Engineer: The target is ParE, a plasmid stabilization protein from Gammaproteobacteria, best known as the toxin half of a toxin-antitoxin pair. The binder is a nanobody, and both chains are numbered straight along the sequences shown.
Target sequence: MKPRYQLTLEAEQDLRGVFRYTLREWGSAQLERYRQALTETLNAIADGEVPRRVVSDNLPGVYVARCQHHFIFYVVPERKPPLVLAVLHERQDLVARLVERFEGY
Starting binder sequence: QVQLVESGGGSVQAGGSLRLSCVASGDSLSDYTVGWFRQAPGKEREGVAALKPYDGKTYYADSVKGRFTVSLDNAKNTVYLQMNSLKPEDTALYYCAAWSVLYDDWRNPDNVSYWGQGTQVTVSA

A model of the two together, with the target as the first chain:
Amino acid sequence: MKPRYQLTLEAEQDLRGVFRYTLREWGSAQLERYRQALTETLNAIADGEVPRRVVSDNLPGVYVARCQHHFIFYVVPERKPPLVLAVLHERQDLVARLVERFEGY
Amino acid sequence: QVQLVESGGGSVQAGGSLRLSCVASGDSLSDYTVGWFRQAPGKEREGVAALKPYDGKTYYADSVKGRFTVSLDNAKNTVYLQMNSLKPEDTALYYCAAWSVLYDDWRNPDNVSYWGQGTQVTVSA
């Protein structure tokens, strides 16, 4: 079955960090609960059940959704599943980190 | 980024055993779900076995339960598949795989982030 969403390499690395931190600080039960919450949010994005909020005028076409303490940044390519670009903690400078990620300017 | 290299395939008579190995380089497998898929000629790639990293749970296709064992040696960054009581229907190209803990469906090859090149297992009657 085709994935309902896809991850960039960078987003995959973000998630590894999130899961490693959660496991270390809170244990495997909390990791499983957070993994589930992330999956539910991503499936809701894929189903069009989450409003597409634009992250910044400087990043047209990049949307953001929240899952607990993290923001999920994604694009919706034409006739393709959503592509997750980043998963960043709410206390980070989100625009600066996204620009750095894409080496835009 | 992870590179996976399988070894240990070969030809064996039915009832025999083989142990497949998959050495990872470039990053540790300790944060990935890891496992094995196989593809027989003319068939789709199917999940054989998987191992979750954080709780150590293992999953097996019904056709191999009790005969195959997946394991991970973190110190060697190596995934193993011990295959016992082999049958002709186990003949396939076997692929090592690693993917994000995010995905629940261990059987779905579309969730896999890193594939090995495959190692052939041939079981003769």
What does the site look like?

Analyst: It is mostly a helical face of the target. Greasy residues L15, V18, F19, L31, L38 and L42 sit among charged ones: R16, R20 and R35 are positive, E12 and E32 negative. Beside them runs the target's first stretch, M1 to L7. In the starting model, the nanobody's CDR1 faces R16 and R20, CDR2 reaches L31 and E32, and CDR3 covers the middle and the M1 to L7 stretch. The structures are predicted, and each effect on binding is a computed judgment, drawn from how a structure prediction model rated the interface; none of it is measured.

Engineer: Start in CDR1. Binder D27 forms a salt bridge with target R16. What does D27E do?

Analyst: The mutant is expected to be a weaker binder, so the start remains the running best. No trustworthy placement emerges for E27, so its contacts can't be read. The negative charge is kept, which suggests that the extra length is the trouble.

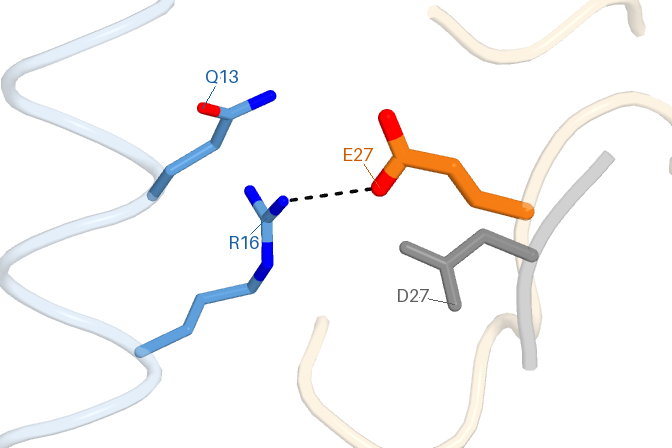
Close-up of D27E with target residues Q13 and R16; the old side chain is gray, the new one orange and the target blue. Here and below, any dashes link polar atoms that lie close in one sampled model; the text goes by what most predictions agree on, which may be fewer bonds.

Engineer: Nearby, binder D31 makes salt bridges with target R16 and R20. What about D31Y?

Analyst: This replacement is predicted to be deleterious, and it is not kept. The model gives no reliable position for Y31. A likely reason is the loss of a negative charge facing two arginines.

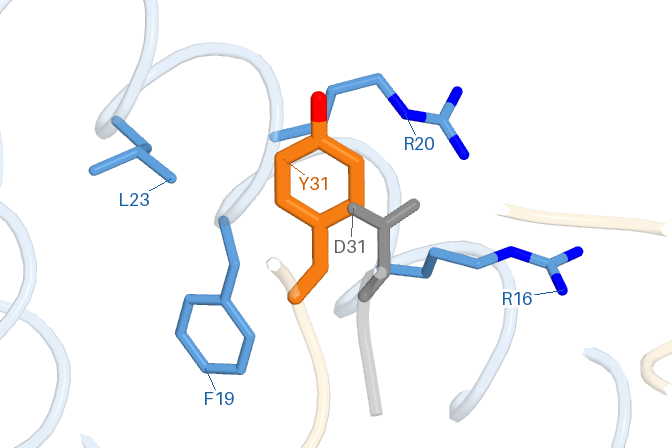
Close-up of D31Y with target residues R16, F19, R20 and L23.

Engineer: Staying in CDR1, S30 only just reaches target R20. Does S30P matter?

Analyst: It is predicted to be neutral, and the start stays the running best. P30 has an equally loose contact, now with target L23. Nearby, binder Y32 gains an H-bond to R16, and Y54 packs against S28 and E32. Since residue 30 hardly engages the target with either side chain, a small effect is unsurprising.

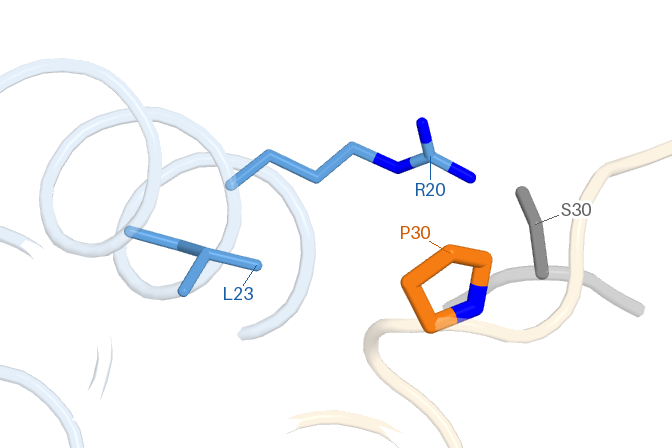
Close-up of S30P with target residues R20 and L23.

Engineer: Now CDR3. Binder D110 rests against target P3. What happens with D110L?

Analyst: Predicted binding is stronger, and D110L becomes part of the running best. L110 packs against target M1 and K2 instead of P3. The longer side chain probably covers more of the target's first residues.

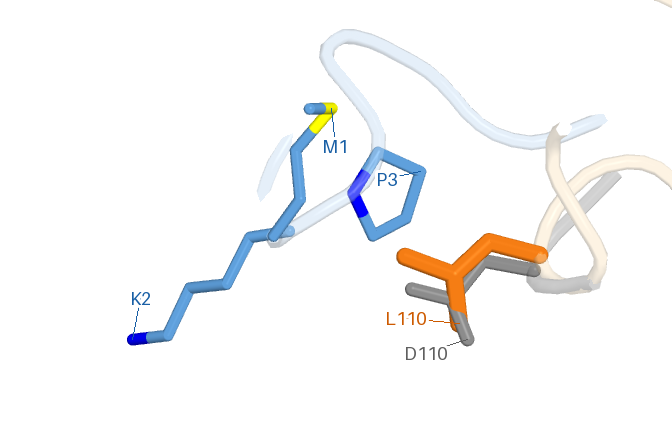
Close-up of D110L with target residues M1, K2 and P3.

Engineer: The next mutant carries two replacements, D27E and Y54R. D27 pairs with target R16, while Y54, in CDR2, packs against L23 and L31. How does the pair fare?

Analyst: It is expected to hurt binding badly, so neither replacement is carried forward. Neither new side chain has a dependable position in the model. D27E alone was already predicted to be harmful in the starting design, and Y54R has not been tried by itself, so its share of the damage is unknown.

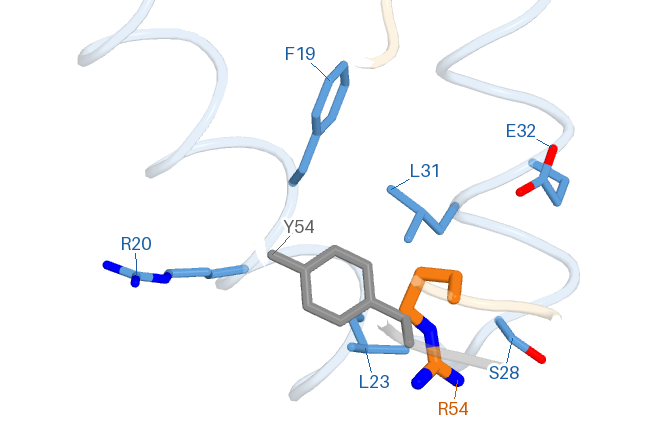
Close-up of Y54R, from the mutant that also carries D27E, with target residues F19, R20, L23, S28, L31 and E32.

Engineer: In the middle of CDR3, L102 packs on target Y5, F19 and L42, and its backbone H-bonds to R35. Try L102Q.

Analyst: The prediction is neutral, and L102 stays. Q102 packs against target Y5, L15 and L38. Its side chain H-bonds to T39 and to the backbone of R35, while its own backbone H-bonds to Y5. The new polar contacts may make up for the greasy ones given up.

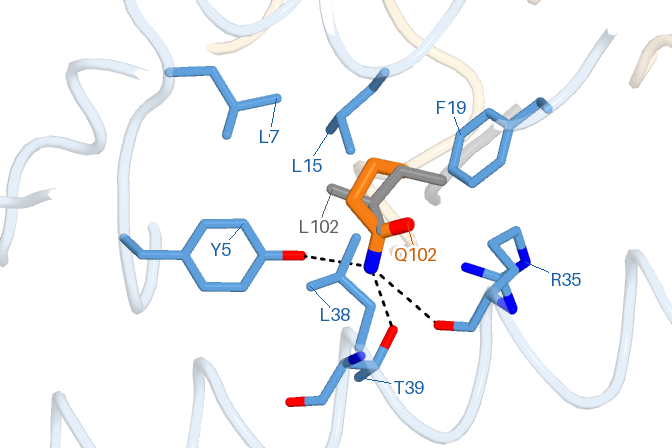
Close-up of L102Q with target residues Y5, L7, L15, F19, R35, L38 and T39.

Engineer: Two residues on, D104 forms a salt bridge with target R35. What if it becomes greasy, as D104L?

Analyst: The mutant is predicted to diminish binding, and D104 is retained. L104 packs on target T39, but the salt bridge is gone, and neighboring L102 loses its contacts with Y5 and L42. Giving up a charge that pairs with R35 is the probable cost.

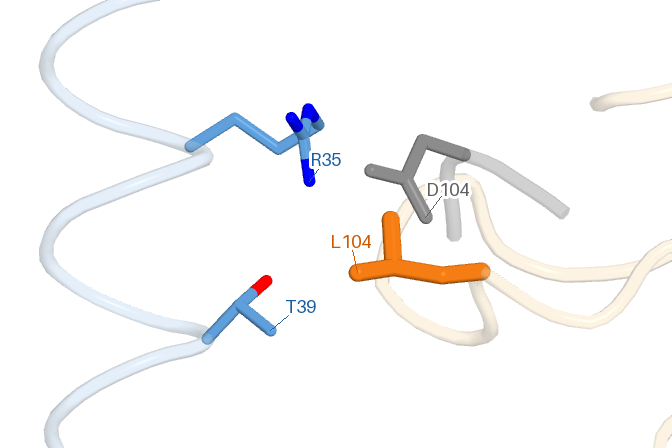
Close-up of D104L with target residues R35 and T39.

Engineer: Between those two sits Y103, which packs on target Y5. Does Y103L hold up?

Analyst: No, it is expected to be a much weaker binder, and the running best is unchanged. L103 has no position that can be trusted. L is greasy but not aromatic, so the ring of Y103 seems to matter here.

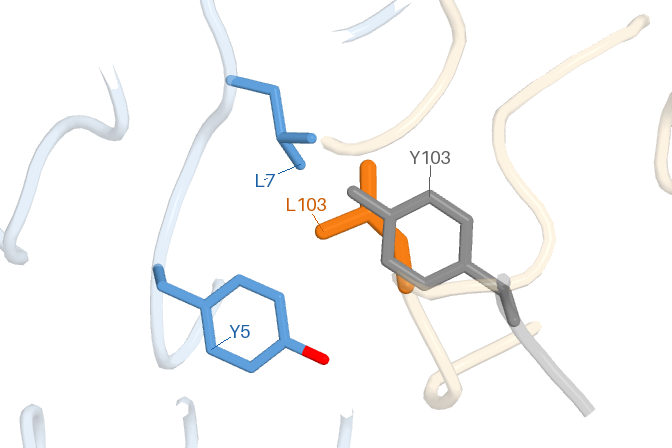
Close-up of Y103L with target residues Y5 and L7.

Engineer: Back to 102, where L102 packs on target Y5, F19 and L42. What does a much larger side chain do, as in L102W?

Analyst: It is predicted to be beneficial, and W102 joins D110L in the running best. W102 packs across target L15, V18, F19, Y34, R35 and L38. Its side chain H-bonds to the backbone of L15, and its backbone to Y5. In CDR2, K52 gains a salt bridge with E32. The broad aromatic side chain presumably suits this wide, largely greasy patch.

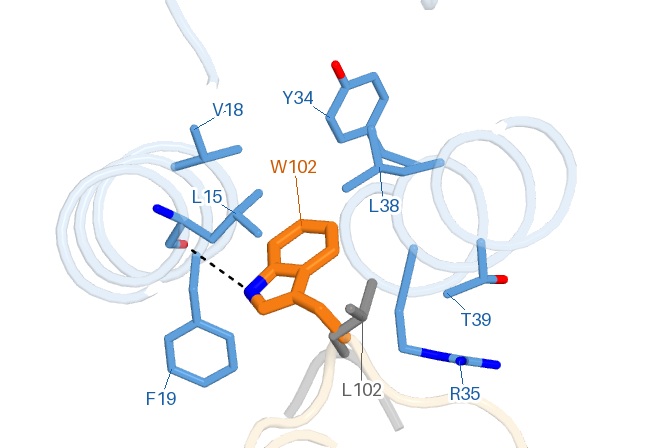
Close-up of L102W with target residues L15, V18, F19, Y34, R35, L38 and T39.

Engineer: Would a smaller greasy residue do as well there? W102I replaces the side chain that now spans L15 to L38 on the target.

Analyst: Predicted binding is weaker, so W102 stays. I102 packs on target L15, L38, T39 and L42, and its backbone H-bonds to R35 and T39. The contacts with V18, F19 and Y34 disappear, as do those of binder K52 and Y54 with E32. I is greasy but smaller and has no ring, which fits the narrower coverage.

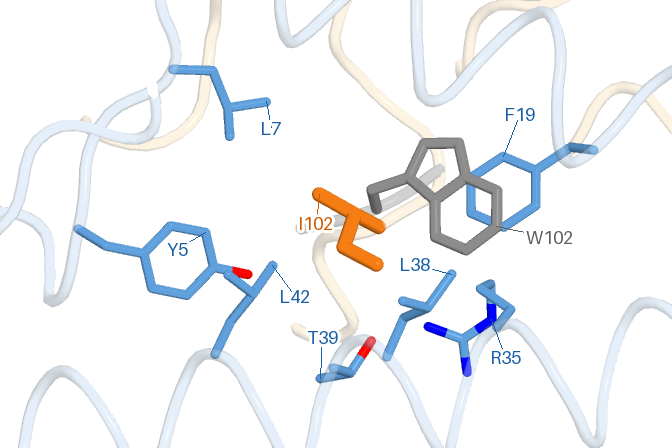
Close-up of W102I with target residues Y5, L7, F19, R35, L38, T39 and L42.

Engineer: In CDR2, Y54 now packs on target F19, L23, S28, L31 and E32, with H-bonds to E32 and R35. What about Y54H?

Analyst: This one is expected to help, and H54 enters the running best. H54 keeps F19, L31 and E32, including the E32 H-bond, but drops L23, S28 and R35. Around it, binder D31 and P53 come to pack on F19, and Y32 on R16. Residue 54 itself makes fewer contacts, so they don't clearly explain the gain.

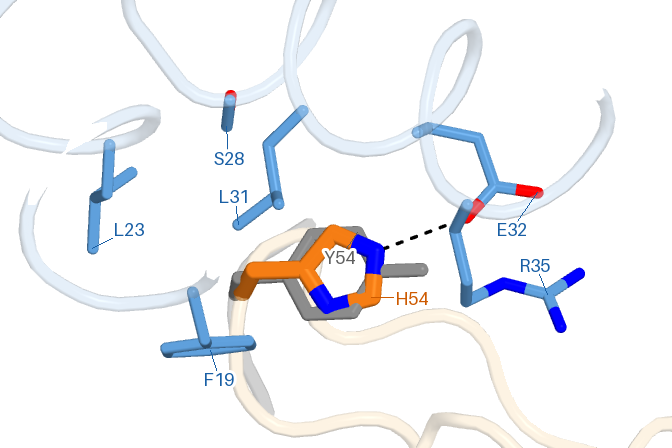
Close-up of Y54H with target residues F19, L23, S28, L31, E32 and R35.

Engineer: Return to 110 in CDR3, where L110 packs on target P3. Does it need to be greasy? The replacement is L110E.

Analyst: Apparently not: L110E is predicted to be neutral, and L110 is kept for now. E110 packs on P3 just as L110 does. Both side chains are longer than the original D, so reach may count for more than greasiness.

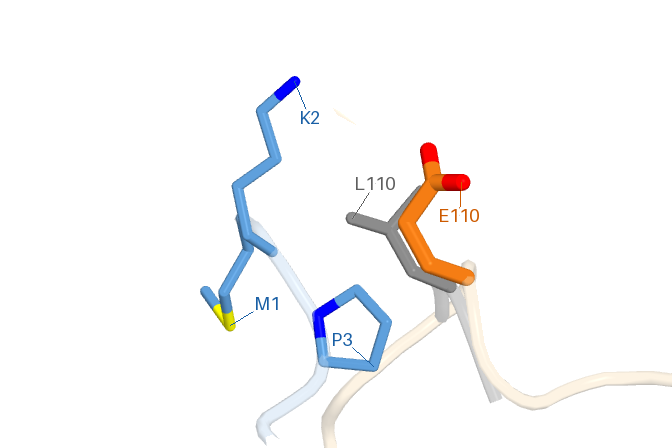
Close-up of L110E with target residues M1, K2 and P3.

Engineer: Combine that same L110E with N108I. N108, also in CDR3, packs on target M1 and H-bonds through its side chain to the backbone of K2; L110 packs on P3.

Analyst: The double mutant is predicted to boost binding, and both replacements are carried forward. I108 packs on target M1, K2 and P3. E110 stays on P3, and its backbone H-bonds to Q6. Because L110E alone was neutral, the gain probably depends on N108I, whose greasy side chain suits M1 and P3. N108I has not been tried alone, though, so the two may work together.

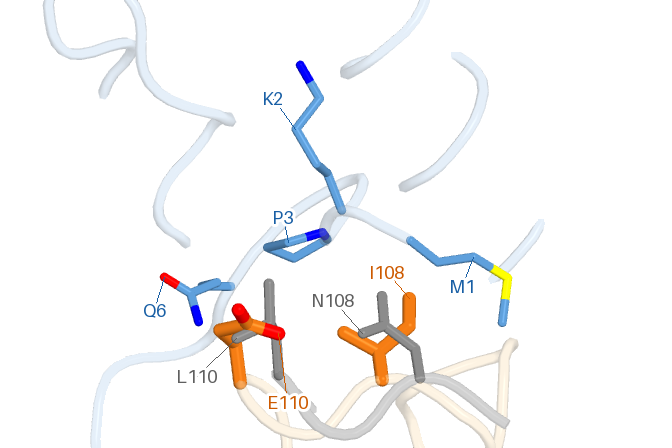
Close-up of N108I and L110E with target residues M1, K2, P3 and Q6.

Engineer: Y103 now packs on target Y5, Q6 and L7, and its side chain H-bonds to the backbone of L7. What does Y103P do?

Analyst: Binding is predicted to drop sharply, and Y103 remains. P103 can't be placed with any confidence. P has neither the aromatic ring nor a polar group on its side chain, so it probably can't replace what Y103 does.

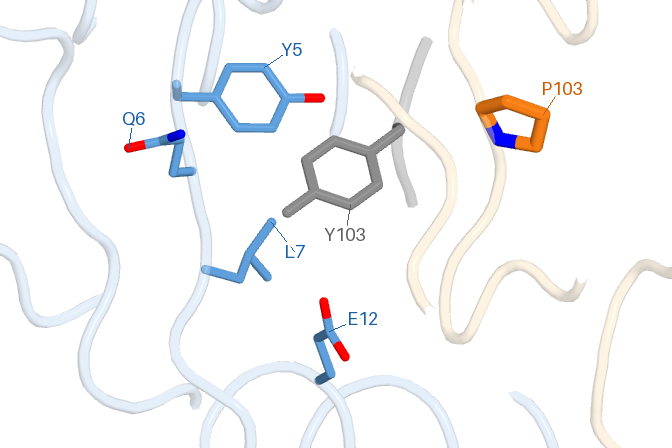
Close-up of Y103P with target residues Y5, Q6, L7 and E12.

Engineer: At 102, W102 still covers the target from L15 to L38, now touching L31 too. Can another aromatic residue stand in, as W102Y?

Analyst: It is expected to bind about equally well, so W102 is simply left in place. Y102 packs on target L15, F19, R35, L38 and T39, and keeps the backbone H-bond to Y5. It loses the side-chain H-bond to the backbone of L15, while binder D104 gains one to T39. Keeping an aromatic ring may be enough.

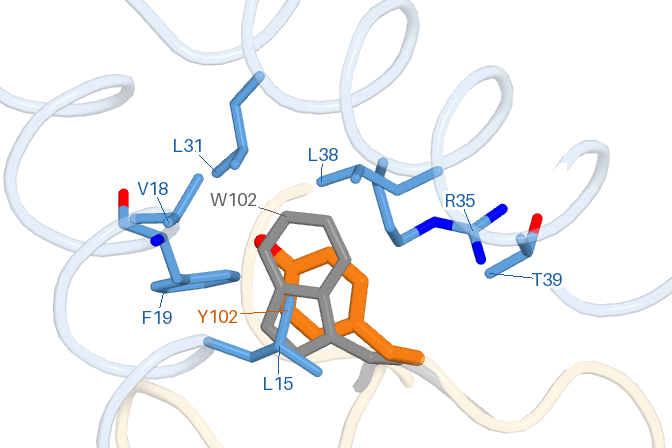
Close-up of W102Y with target residues L15, V18, F19, L31, R35, L38 and T39.

Engineer: Earlier in CDR3, the small S100 packs on target E12. S100T adds very little bulk. Does it matter?

Analyst: A great deal, by this prediction: the mutant is expected to be a far weaker binder, and S100 stays. T100 has no believable placement. T keeps the hydroxyl of S, so the added size is the likelier problem.

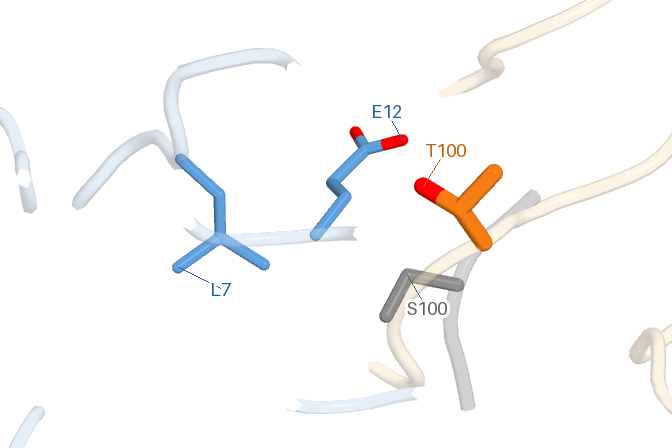
Close-up of S100T, with the variant laid onto the earlier design's pose, and target residues L7 and E12.

Engineer: Y103 once more, still packed on target Y5, Q6 and L7. This time the replacement is polar but small: Y103N.

Analyst: It is predicted to be strongly deleterious, and the running best stands. N103 has only faint contact with target Y5 and L7. Next to it, binder D104 loses its H-bonds to Y5 and N43. A polar side chain without the ring is evidently a poor substitute in the model.

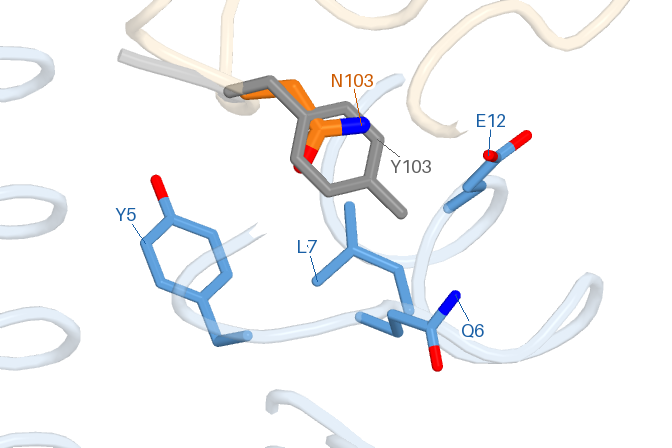
Close-up of Y103N with target residues Y5, Q6, L7 and E12.

Engineer: In CDR2, D55 sits near target E32, negative facing negative. Does D55P relieve that?

Analyst: It removes the like charge, yet it is expected to hurt, so D55 is kept. P55 packs on E32, but neighboring H54 loses its packing and H-bond there, turning to L23 and S28, and P53 leaves F19. The disturbed neighbors may outweigh the relief in charge.

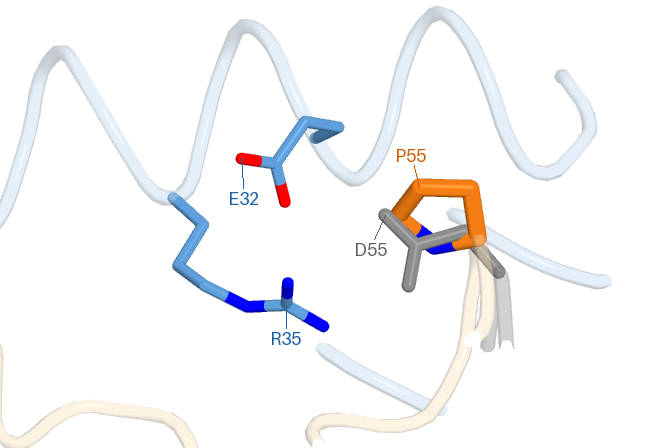
Close-up of D55P with target residues E32 and R35.

Engineer: And S100 again, packed on target E12. What if it becomes much larger, as S100H?

Analyst: Predicted binding is far weaker, and S100 is retained. H100 does touch more, packing on target E12 and R16, and W102 shifts onto L7, E12 and R16. But binder Y32 loses R16, and D31 loses F19. As with T, the added bulk seems to be poorly tolerated.

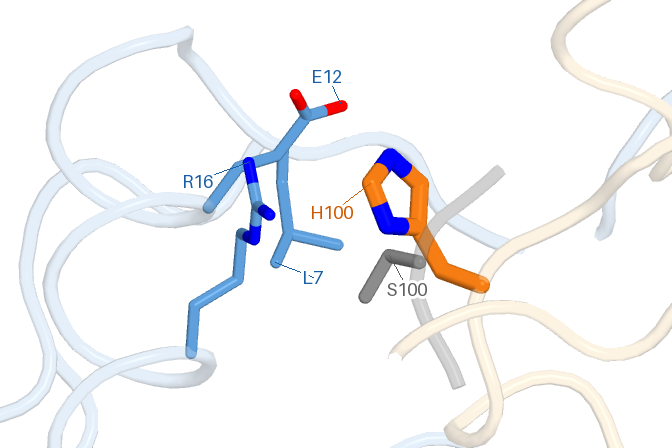
Close-up of S100H with target residues L7, E12 and R16.

Engineer: Which design leads overall, then?

Analyst: The one carrying Y54H, L102W, N108I and D110E, the last reached by way of L110. It is predicted to be a far stronger binder than the start, and its modelled interface is confident.
Best design sequence: QVQLVESGGGSVQAGGSLRLSCVASGDSLSDYTVGWFRQAPGKEREGVAALKPHDGKTYYADSVKGRFTVSLDNAKNTVYLQMNSLKPEDTALYYCAAWSVWYDDWRIPENVSYWGQGTQVTVSA

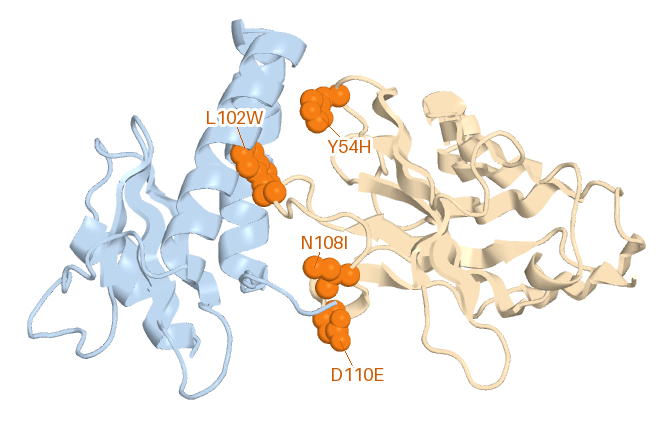
The whole complex, target pale blue and binder pale orange, with the side chains that differ from the start as orange spheres.

Engineer: What does this target want from a binder?

Analyst: The predictions favor a broad aromatic residue at binder 102, over the target's L15, F19 and L38. W and Y score alike there; I falls behind W, and L and Q match each other below it. They favor Y at 103, against Y5, Q6 and L7, since L, P and N all do great harm.

Negative charge belongs opposite the target's arginines: D27 with R16, D31 with R16 and R20, D104 with R35. Charge alone isn't enough, as D27E shows. Residue 100, beside E12, should stay small; even T is costly.

Near M1 to P3, a longer side chain than D is favored at 110, either L or E, and a greasy I at 108 looks helpful, though it was tested only together with E110. In CDR2, H is favored over Y at 54, for reasons the contacts leave open, while R there is doubtful, having been tried only alongside D27E. P at 55 is best avoided, even though it removes a like charge near E32. Residue 30 offers little either way.